The target is a polyketide cyclase, or possibly one domain of it, from a Deltaproteobacteria bacterium. Its site combines a largely hydrophobic helical surface, the loops next to it, and a strand surface rich in charged side chains. The binder is a 66-residue minibinder with three helices. Nothing here is measured in a lab: the structures and the effects of all mutations are computed predictions.

Target sequence: MSFSDYHFTTHWKIQAAPEAIYRVLKDGHRYQEWWKPAYVRTEKIGEKKVRALVRALLPYTLKFTTELIREQPPRELELRSTGELEGRGLWVLTPDEGATDVHFYWDVRANKRLLRWLSFLLKPVFKRNHDWVMRQGEPLLQEEVRRRGG

Starting design: DEAYAIIVLDRLQEFIAYAEENDDDDDDDDWDDEYESDAEQARRLYDKFMRRFEENPEAFVAFLTQ

Here is the predicted structure of the unmutated complex.
């Protein structure tokens, strides 16, 4: 049974070159600076490891650690997640004449006890919570890339 | 229907009871000012869901199933 397994795909269009976007996405410890209010806190805990606390519309948090496990700048950035979300994430950046198509593939198991207890009944609600986080990210990423000297 | 919402609320109450008996403070890693226990989070979720159910059961059911 994969009640707690989630497979998300997100597509953003960002008006910037892939290199500028890649630098922002790679700096996971700075997500608390721009990906607000969803990324409540981020902290670098190793060379390629960032601990994150995320909250969306519902009154629960997700605490997890990401590790950069493969980097192919400026196109691909792969991470492994452990903690309350366990699995893999992959950013794929595809240039499109002055803009970039940004895809994020998030394949995780929810290890949080609240989510595991209720996943069978509330999976659509939990999925919408994730979608909200990602919908906030697109305009915020656009602004952050511009602010850093795009 | 409303029966689905009642099941959800009942399951959430069961989790709250479980979490209170099995409250584990090992998640307290210096992020304590922005972190709540599983039981506390579940109680906030229950209160939000119960309020929405009481105000408009049909709308709450739609919210749960979309």
């Amino acid at each position: 049974m994969s009640f707690s397994d989630y497979h998300f795909t997100t597509h953003w269009k960002i008006q910037a070159a892939p290199e500028a976007i890649y630098r922002v996405l790679k700096d996971g410890h700075r997500y608390q600076e721009w990906w607000k209010p969803a990324y409540v806190r981020t902290e670098k805990i190793g060379e390629k490891k960032v601990r994150a606390l995320v909250r969306a519309l519902l009154p629960y948090t997700l605490k997890f650690t990401t590790e950069l496990i493969r980097e192919q700048p400026p196109r691909e950035l792969e991470l492994r997640s452990t903690g309350e979300l366990e699995g893999r994430g992959l950013w794929v950046l595809t240039p499109d004449e002055g803009a970039t198509d940004v895809h994020f593939y998030w394949d995780v198991r929810a290890n949080k006890r609240l989510l595991r207890w209720l996943s069978f009944l509330l999976k659509p609600v939990f999925k919408r919570n994730h979608d909200w986080v990602m919908r906030q990210g697109e305009p915020l990423l656009q602004e952050e890339v511009r602010r850093r000297g795009g | 229907d409303e029966a689905y919402a009642i099941i959800v609320l009942d399951r959430l109450q069961e989790f709250i009871a479980y979490a209170e008996e099995n409250d584990d403070d090992d998640d307290d890693d210096d992020w304590d000012d922005e972190y709540e226990s599983d039981a506390e989070q579940a109680r906030r979720l229950y209160d939000k869901f119960m309020r929405r159910f009481e105000e408009n059961p049909e709308a709450f059911v739609a919210f749960l199933t979309q």

At the start, the binder's first helix lies along the target's Trp117, Leu118 and Leu121. An acidic binder loop reaches the target strands around Arg41 and Lys63, the second helix follows the target loop from Leu57 to Thr61, and the third approaches the target's Val125 and Arg128. All mutations are in the binder, and each trial is made from, and compared with, the best design so far.

Trial 1, Tyr4Phe + Glu14Asp + Arg44Met + Lys48Tyr, leaves predicted affinity about the same. Phe4 still rests on the target's Leu121, though without the hydroxyl that bonded to its backbone. Met44 covers the target's Pro59 as arginine did, and Asp14 remains marginal. Tyr48 trades a hydrogen bond to the target's Leu57 backbone for contact with Leu58. These exchanges seem tolerated as a set, and the starting design stays.

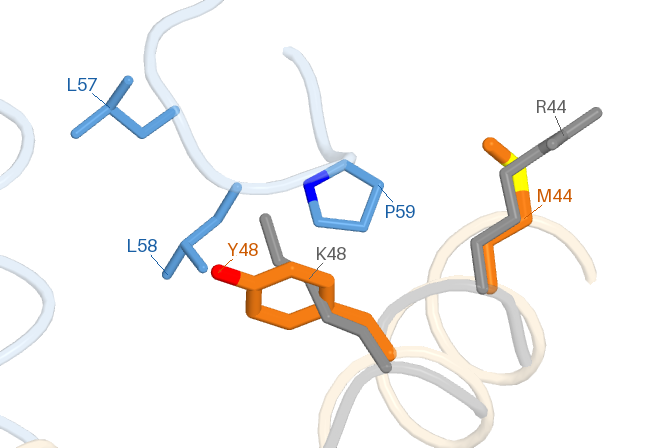
Lys48Tyr and Arg44Met by the target's Leu57, Leu58 and Pro59, with old side chains gray, new ones orange and target residues blue. The close-ups each come from a single predicted structure, whose polar contacts are dashed; the text follows the consensus of the predictions, so the two can differ.

Trial 2, Leu12Ile + Ala42Gly, is predicted to bind better. Leu12 only grazed the target's Leu114 and Leu118, whereas Ile12 settles against Leu118, perhaps because its branched shape fits that leucine more closely. Position 42 hardly meets the target's Leu114 before or after. The target's Leu58 also gains the binder's Phe49 as a partner and loses its Leu45. Neither mutation can be credited alone, and both are carried forward.

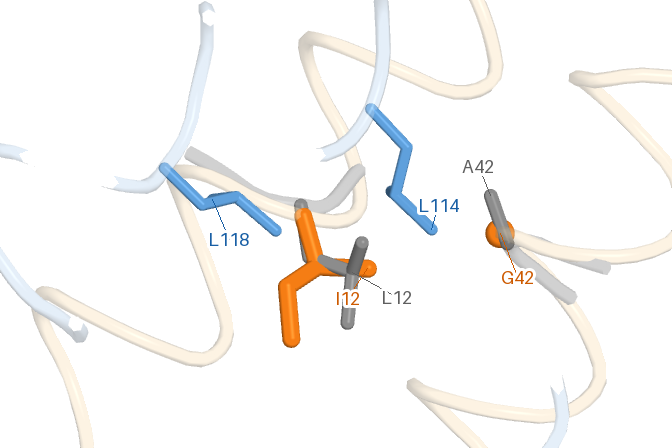
Leu12Ile and Ala42Gly near the target's Leu114 and Leu118.

In trial 3, Arg11Gly + Gln41Val, the modelled interaction gets much weaker. Arg11 lay across the target's Trp117, Leu118 and Leu121 and hydrogen-bonded to the Trp117 backbone; glycine has no side chain to do either. Val41 keeps contact with the target's Tyr60 but cannot make glutamine's hydrogen bonds to Lys112 and the Thr61 backbone. Either loss could account for the drop.

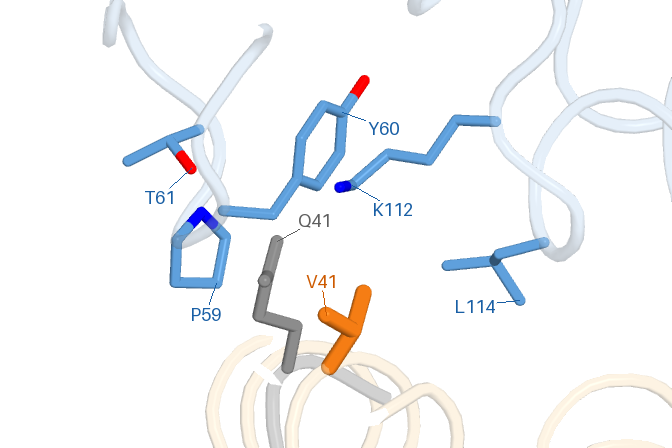
Gln41Val among the target's Pro59, Tyr60, Thr61, Lys112 and Leu114.

Trial 4, Tyr4Leu + Asp29Ala + Trp31Phe + Leu45Ala, is expected to be a far weaker binder. The variant cannot be placed reliably, so only the old contacts guide us. Tyr4 covered the target's Leu121, Asp29 paired with its Arg51 and Lys63, Trp31 spread over its strands, and Leu45 sat against its Pro59 and Leu114. All four side chains shrink at once, leaving the cause unresolved.

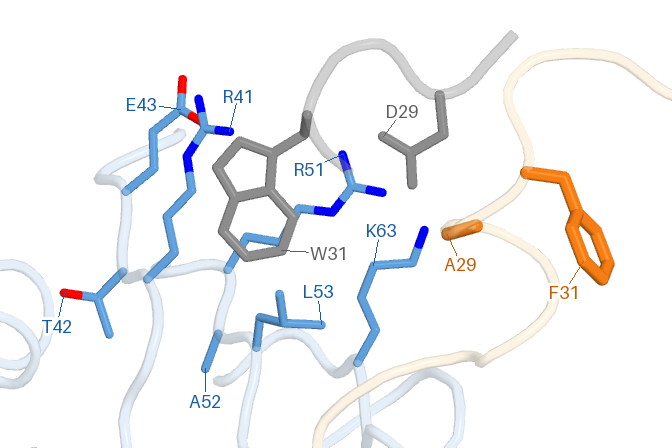
Trp31Phe and Asp29Ala, overlaid on the earlier design's pose, near the target's Arg41, Glu43, Arg51, Leu53 and Lys63.

Trial 5, Glu14Phe + Asp32Ala + Leu45Pro + Gln66Arg, is predicted to weaken binding greatly, and its position on the target is uncertain. Glu14, Asp32 and Gln66 were only at the fringe of the interface. Leu45Pro is the likeliest cause, since it removes the leucine against the target's Pro59 and Leu114 and puts a residue with no backbone NH inside a helix.

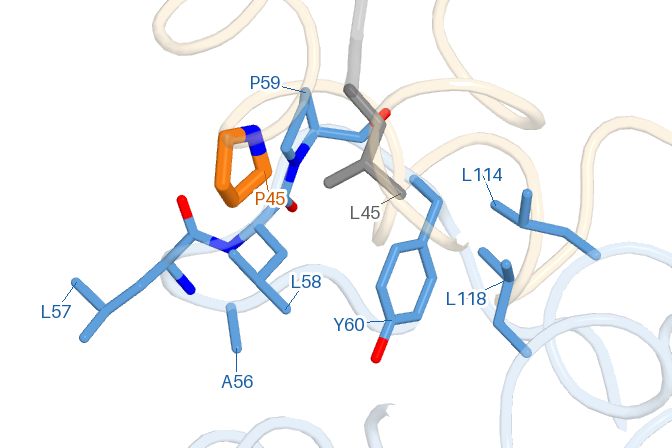
Leu45Pro, superimposed on the earlier design's pose, by the target's Leu58, Pro59, Tyr60 and Leu114.

With Phe15Met + Tyr18Met + Asp29Glu + Phe49Ile in trial 6, predicted affinity is much lower. No dependable complex emerges. Phe15 and Tyr18 both lay against the target's Arg113 and Trp117, and Phe49 joined its Leu58 and Leu122. Glu29 retains the charge that suited the target's Arg51 and Lys63, so the loss of three broad aromatic rings seems the more probable explanation.

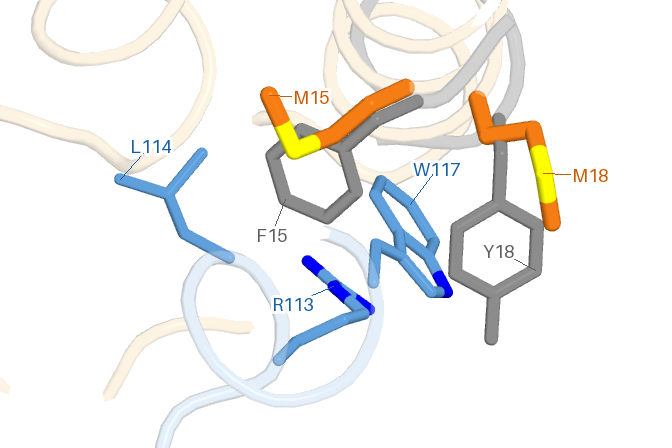
Phe15Met and Tyr18Met beside the target's Arg113, Leu114 and Trp117.

Trial 7, Ile12Met + Asp30Leu + Tyr35Lys + Asp38Ala, is predicted to bind far worse. Met12 still meets the target's Leu118, and Leu30 gains contact with its Arg51. However, Ala38 gives up a salt bridge to the target's Arg113, which also loses the binder's Tyr18 and Asn22. Lys35 finds no steady partner where tyrosine brushed the target's Leu53 and Thr61. Removing two acids and adding a base may suit this positively charged region poorly.

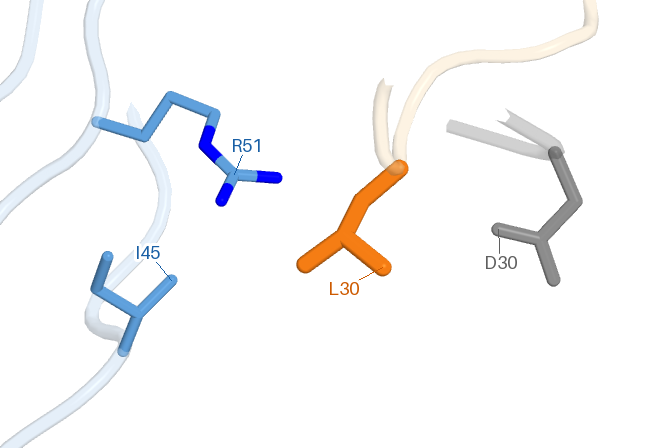
Asp30Leu near the target's Ile45 and Arg51, with the old binder overlaid on the new pose.

Trial 8, Glu34Tyr + Phe49Asn, makes the modelled interaction much weaker, with no trustworthy placement. Glu34 had only a glancing contact with the target's Val40. Phe49 lay against the target's Leu58 and Leu122, where a small polar amide would be a poor substitute, although a contribution from Tyr34 cannot be excluded.

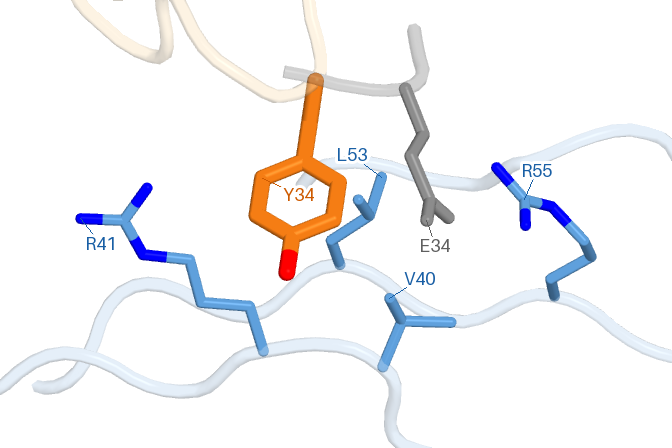
Glu34Tyr near the target's Val40, Arg41, Leu53 and Arg55.

For trial 9, Arg11Val + Phe49Trp, predicted affinity is far lower and the binding geometry is unresolved. Valine lacks the reach and the hydrogen-bonding group that Arg11 offered the target's Trp117. Tryptophan is aromatic but may be too bulky for the space Phe49 filled by the target's Leu58 and Leu122. The pair does not separate these possibilities.

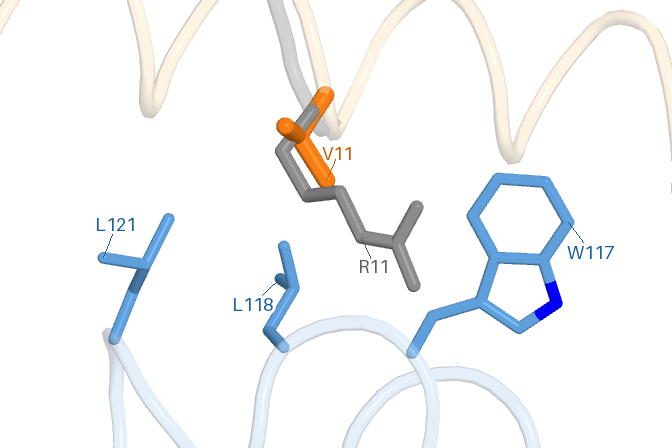
Arg11Val by the target's Trp117, Leu118 and Leu121.

Trial 10, Ile7Leu + Glu14Asp + Arg52Met + Thr65Val, brings no clear change in predicted binding. Leu7 makes fuller contact with the target's Leu121 than isoleucine did. Asp14 and Val65 only skim the target's Trp117 and Arg128, respectively, and position 52 stays out of the interface. An extra contact at the rim need not help overall, and these mutations are not kept.

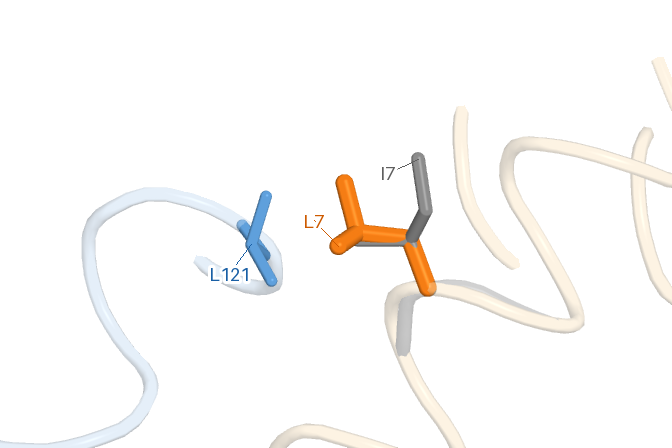
Ile7Leu next to the target's Leu121.

Trial 11, Arg11Gln + Phe15Leu, is expected to be a much weaker binder. The model cannot settle on an arrangement for it. Both original residues lay against the target's Trp117, with Phe15 also reaching Arg113 and Leu114. Glutamine is shorter than arginine and uncharged, and leucine lacks a flat ring, so keeping one position polar and the other hydrophobic is apparently not enough.

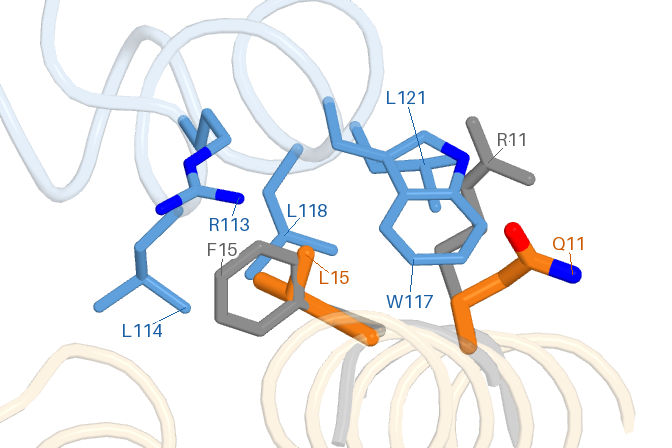
Arg11Gln and Phe15Leu along the target's Arg113, Leu114, Trp117, Leu118 and Leu121.

Trial 12, Asp1Gly + Tyr4Phe + Glu36Pro + Phe63Trp, is predicted to strengthen binding. Trp63 keeps phenylalanine's contacts with the target's Val125 and Arg128, and its larger ring also reaches Leu58. Pro36 scarcely touches the target, but the neighbouring binder residue Tyr35 now lies against the target's Lys63 and Glu84 and hydrogen-bonds to its Lys112. Proline may steady the loop in a useful shape. Phe4 stays on the target's Leu121, and position 1 makes no steady contact. Credit cannot be divided, and all four mutations join the best design so far.

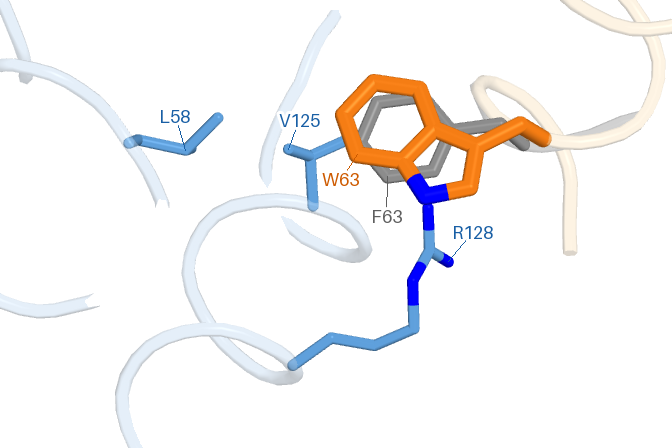
Phe63Trp with the target's Leu58, Val125 and Arg128.

In trial 13, Val8Phe + Glu34Gln, predicted affinity is much lower. Phe8 adds the target's Leu118 to valine's partners, Leu121 and Leu122. Gln34 turns what is now a salt bridge with the target's Arg41 into a neutral hydrogen bond. Elsewhere, the binder's Asp29 loses the target's Arg51, and its Trp63 loses the target's Leu58. The larger ring may shift the binder, or the lost charge may matter.

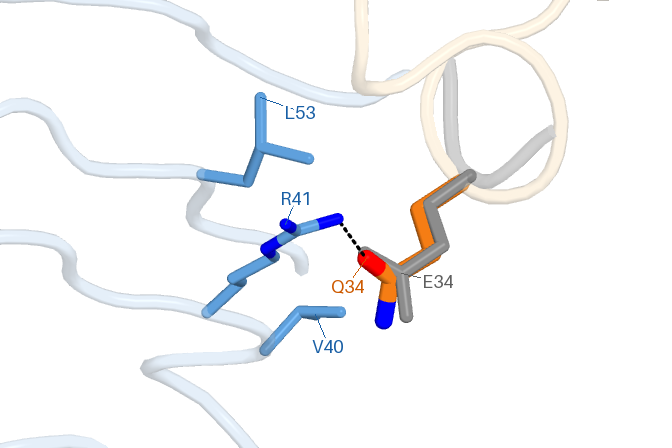
Glu34Gln by the target's Val40, Arg41 and Leu53.

Trial 14, Arg11Lys + Trp31Tyr + Lys48Arg + Gln66Glu, is predicted to bind about as well as the best design so far, which is retained. Lys11 still spans the target's Trp117, Leu118 and Leu121, though its side chain makes no bond to the Trp117 backbone. Arg48 preserves lysine's contacts with the target's Leu57 and Pro59, and Glu66 forms a salt bridge with its Arg128. Surprisingly, Tyr31 loses all of tryptophan's steady contacts with the target strands. Either those matter less than their extent suggests, or other changes compensate.

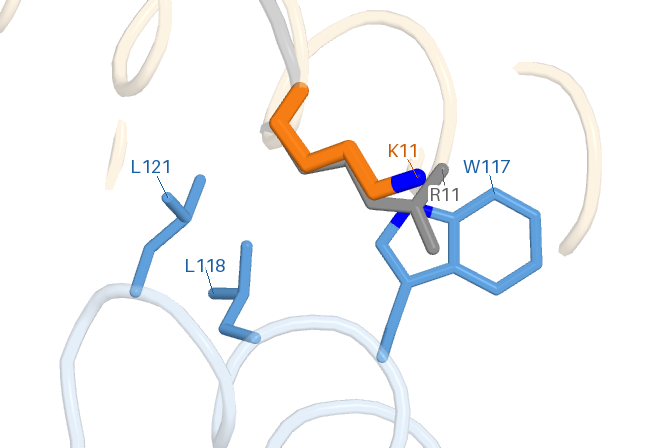
Arg11Lys alongside the target's Trp117, Leu118 and Leu121.

With trial 15, Glu34Met + Pro36Leu + Arg44Leu + Lys48Arg, the modelled interaction gets weaker. Leu44 and Arg48 keep the existing contacts with the target's Pro59 and Leu57. Met34 touches the target's Arg41 but cannot pair with its charge. With Pro36 replaced, the binder's Tyr35 slips away from the target's Thr61 and Glu84. The changes in the binder's loop thus look the more likely cause.

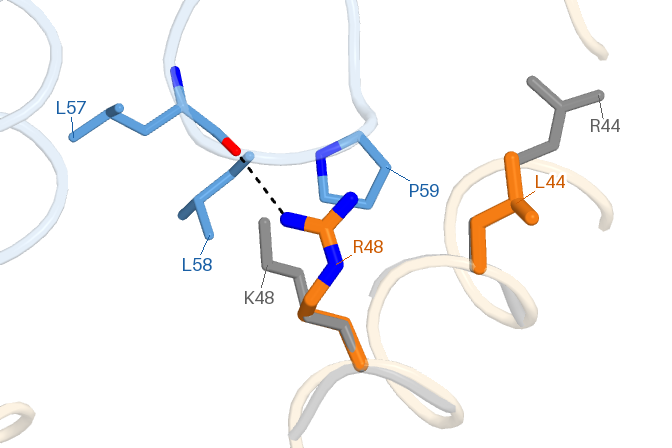
Lys48Arg and Arg44Leu by the target's Leu57, Leu58 and Pro59.

Trial 16, Glu14Met + Phe15Leu + Tyr18Met + Gln66Tyr, is predicted to weaken binding sharply. Leu15 and Met18 still touch the target's Trp117, but Leu15 no longer reaches Arg113, and Met14 loses hold of Trp117. Tyr66 gives up glutamine's contacts with the target's Arg128. The unchanged binder residue Arg11 also loses some contacts, suggesting that the first helix sits less snugly without its two rings.

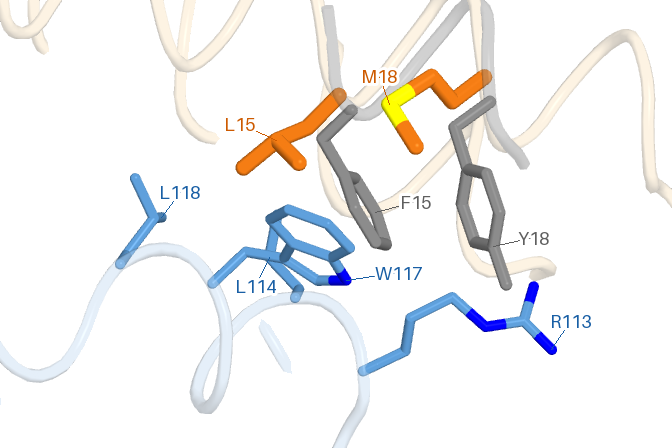
Phe15Leu and Tyr18Met near the target's Arg113, Leu114, Trp117 and Leu118.

Trial 17, Tyr35Leu + Leu45Gly, is expected to be a far weaker binder, and no convincing complex is predicted. Tyr35 lay over the target's Leu53, Thr61 and Lys63 and hydrogen-bonded to its Glu84 and Lys112, bonds that leucine cannot make. Gly45 removes the side chain against the target's Pro59 and Leu114 and may loosen the binder's helix. Both losses probably count.

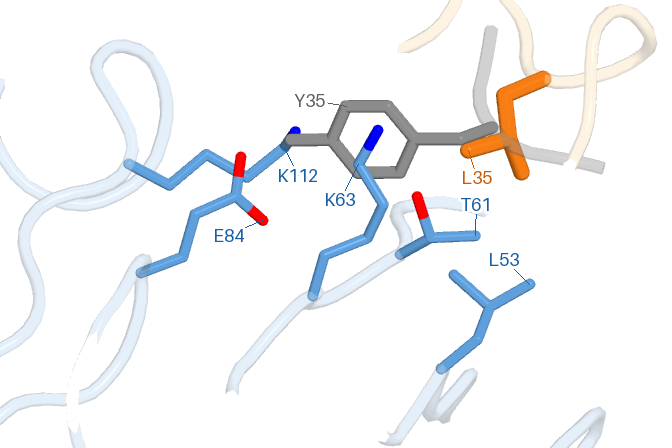
Tyr35Leu among the target's Leu53, Thr61, Lys63, Glu84 and Lys112.

The best design overall comes from trial 12 and carries Asp1Gly + Tyr4Phe + Leu12Ile + Glu36Pro + Ala42Gly + Phe63Trp. It is predicted to bind better than the starting design, and its interface is modelled with confidence.

Final design: GEAFAIIVLDRIQEFIAYAEENDDDDDDDDWDDEYPSDAEQGRRLYDKFMRRFEENPEAFVAWLTQ

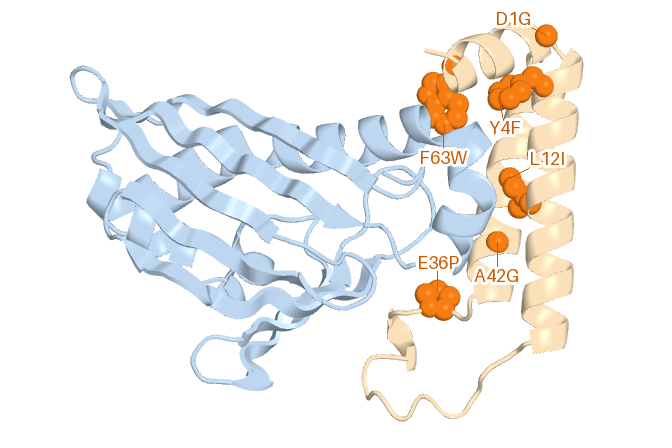
The whole final complex, with the target pale blue, the binder pale orange and side chains that differ from the start as orange spheres.

What does this target want? Since every trial combines mutations, the preferences are inferences. Against the target's helical surface, the predictions favor a long basic side chain at binder position 11, arginine or lysine, and aromatic rings at 15 and 18 beside the target's Trp117. Phe4, a compact Val8 and Ile12 cover the neighbouring target leucines. Around the target's Leu58 and Pro59, they favor the binder's Leu45, Phe49 and Trp63, with Gln41 supplying hydrogen bonds nearby.

Facing the target's charged strands and loops, the predictions favor acids at binder positions 29, 34 and 38, and Tyr35 followed by Pro36. Binder positions 7, 14, 44 and 48 accept some substitutions, as does 31 despite its broad contact. The changes to avoid are shortening position 11, removing the rings at 15, 18 or 35, shrinking Leu45 or making it proline, replacing Phe49 with either a smaller or a larger residue, enlarging Val8, and neutralizing the acids that meet the target's arginines and lysines.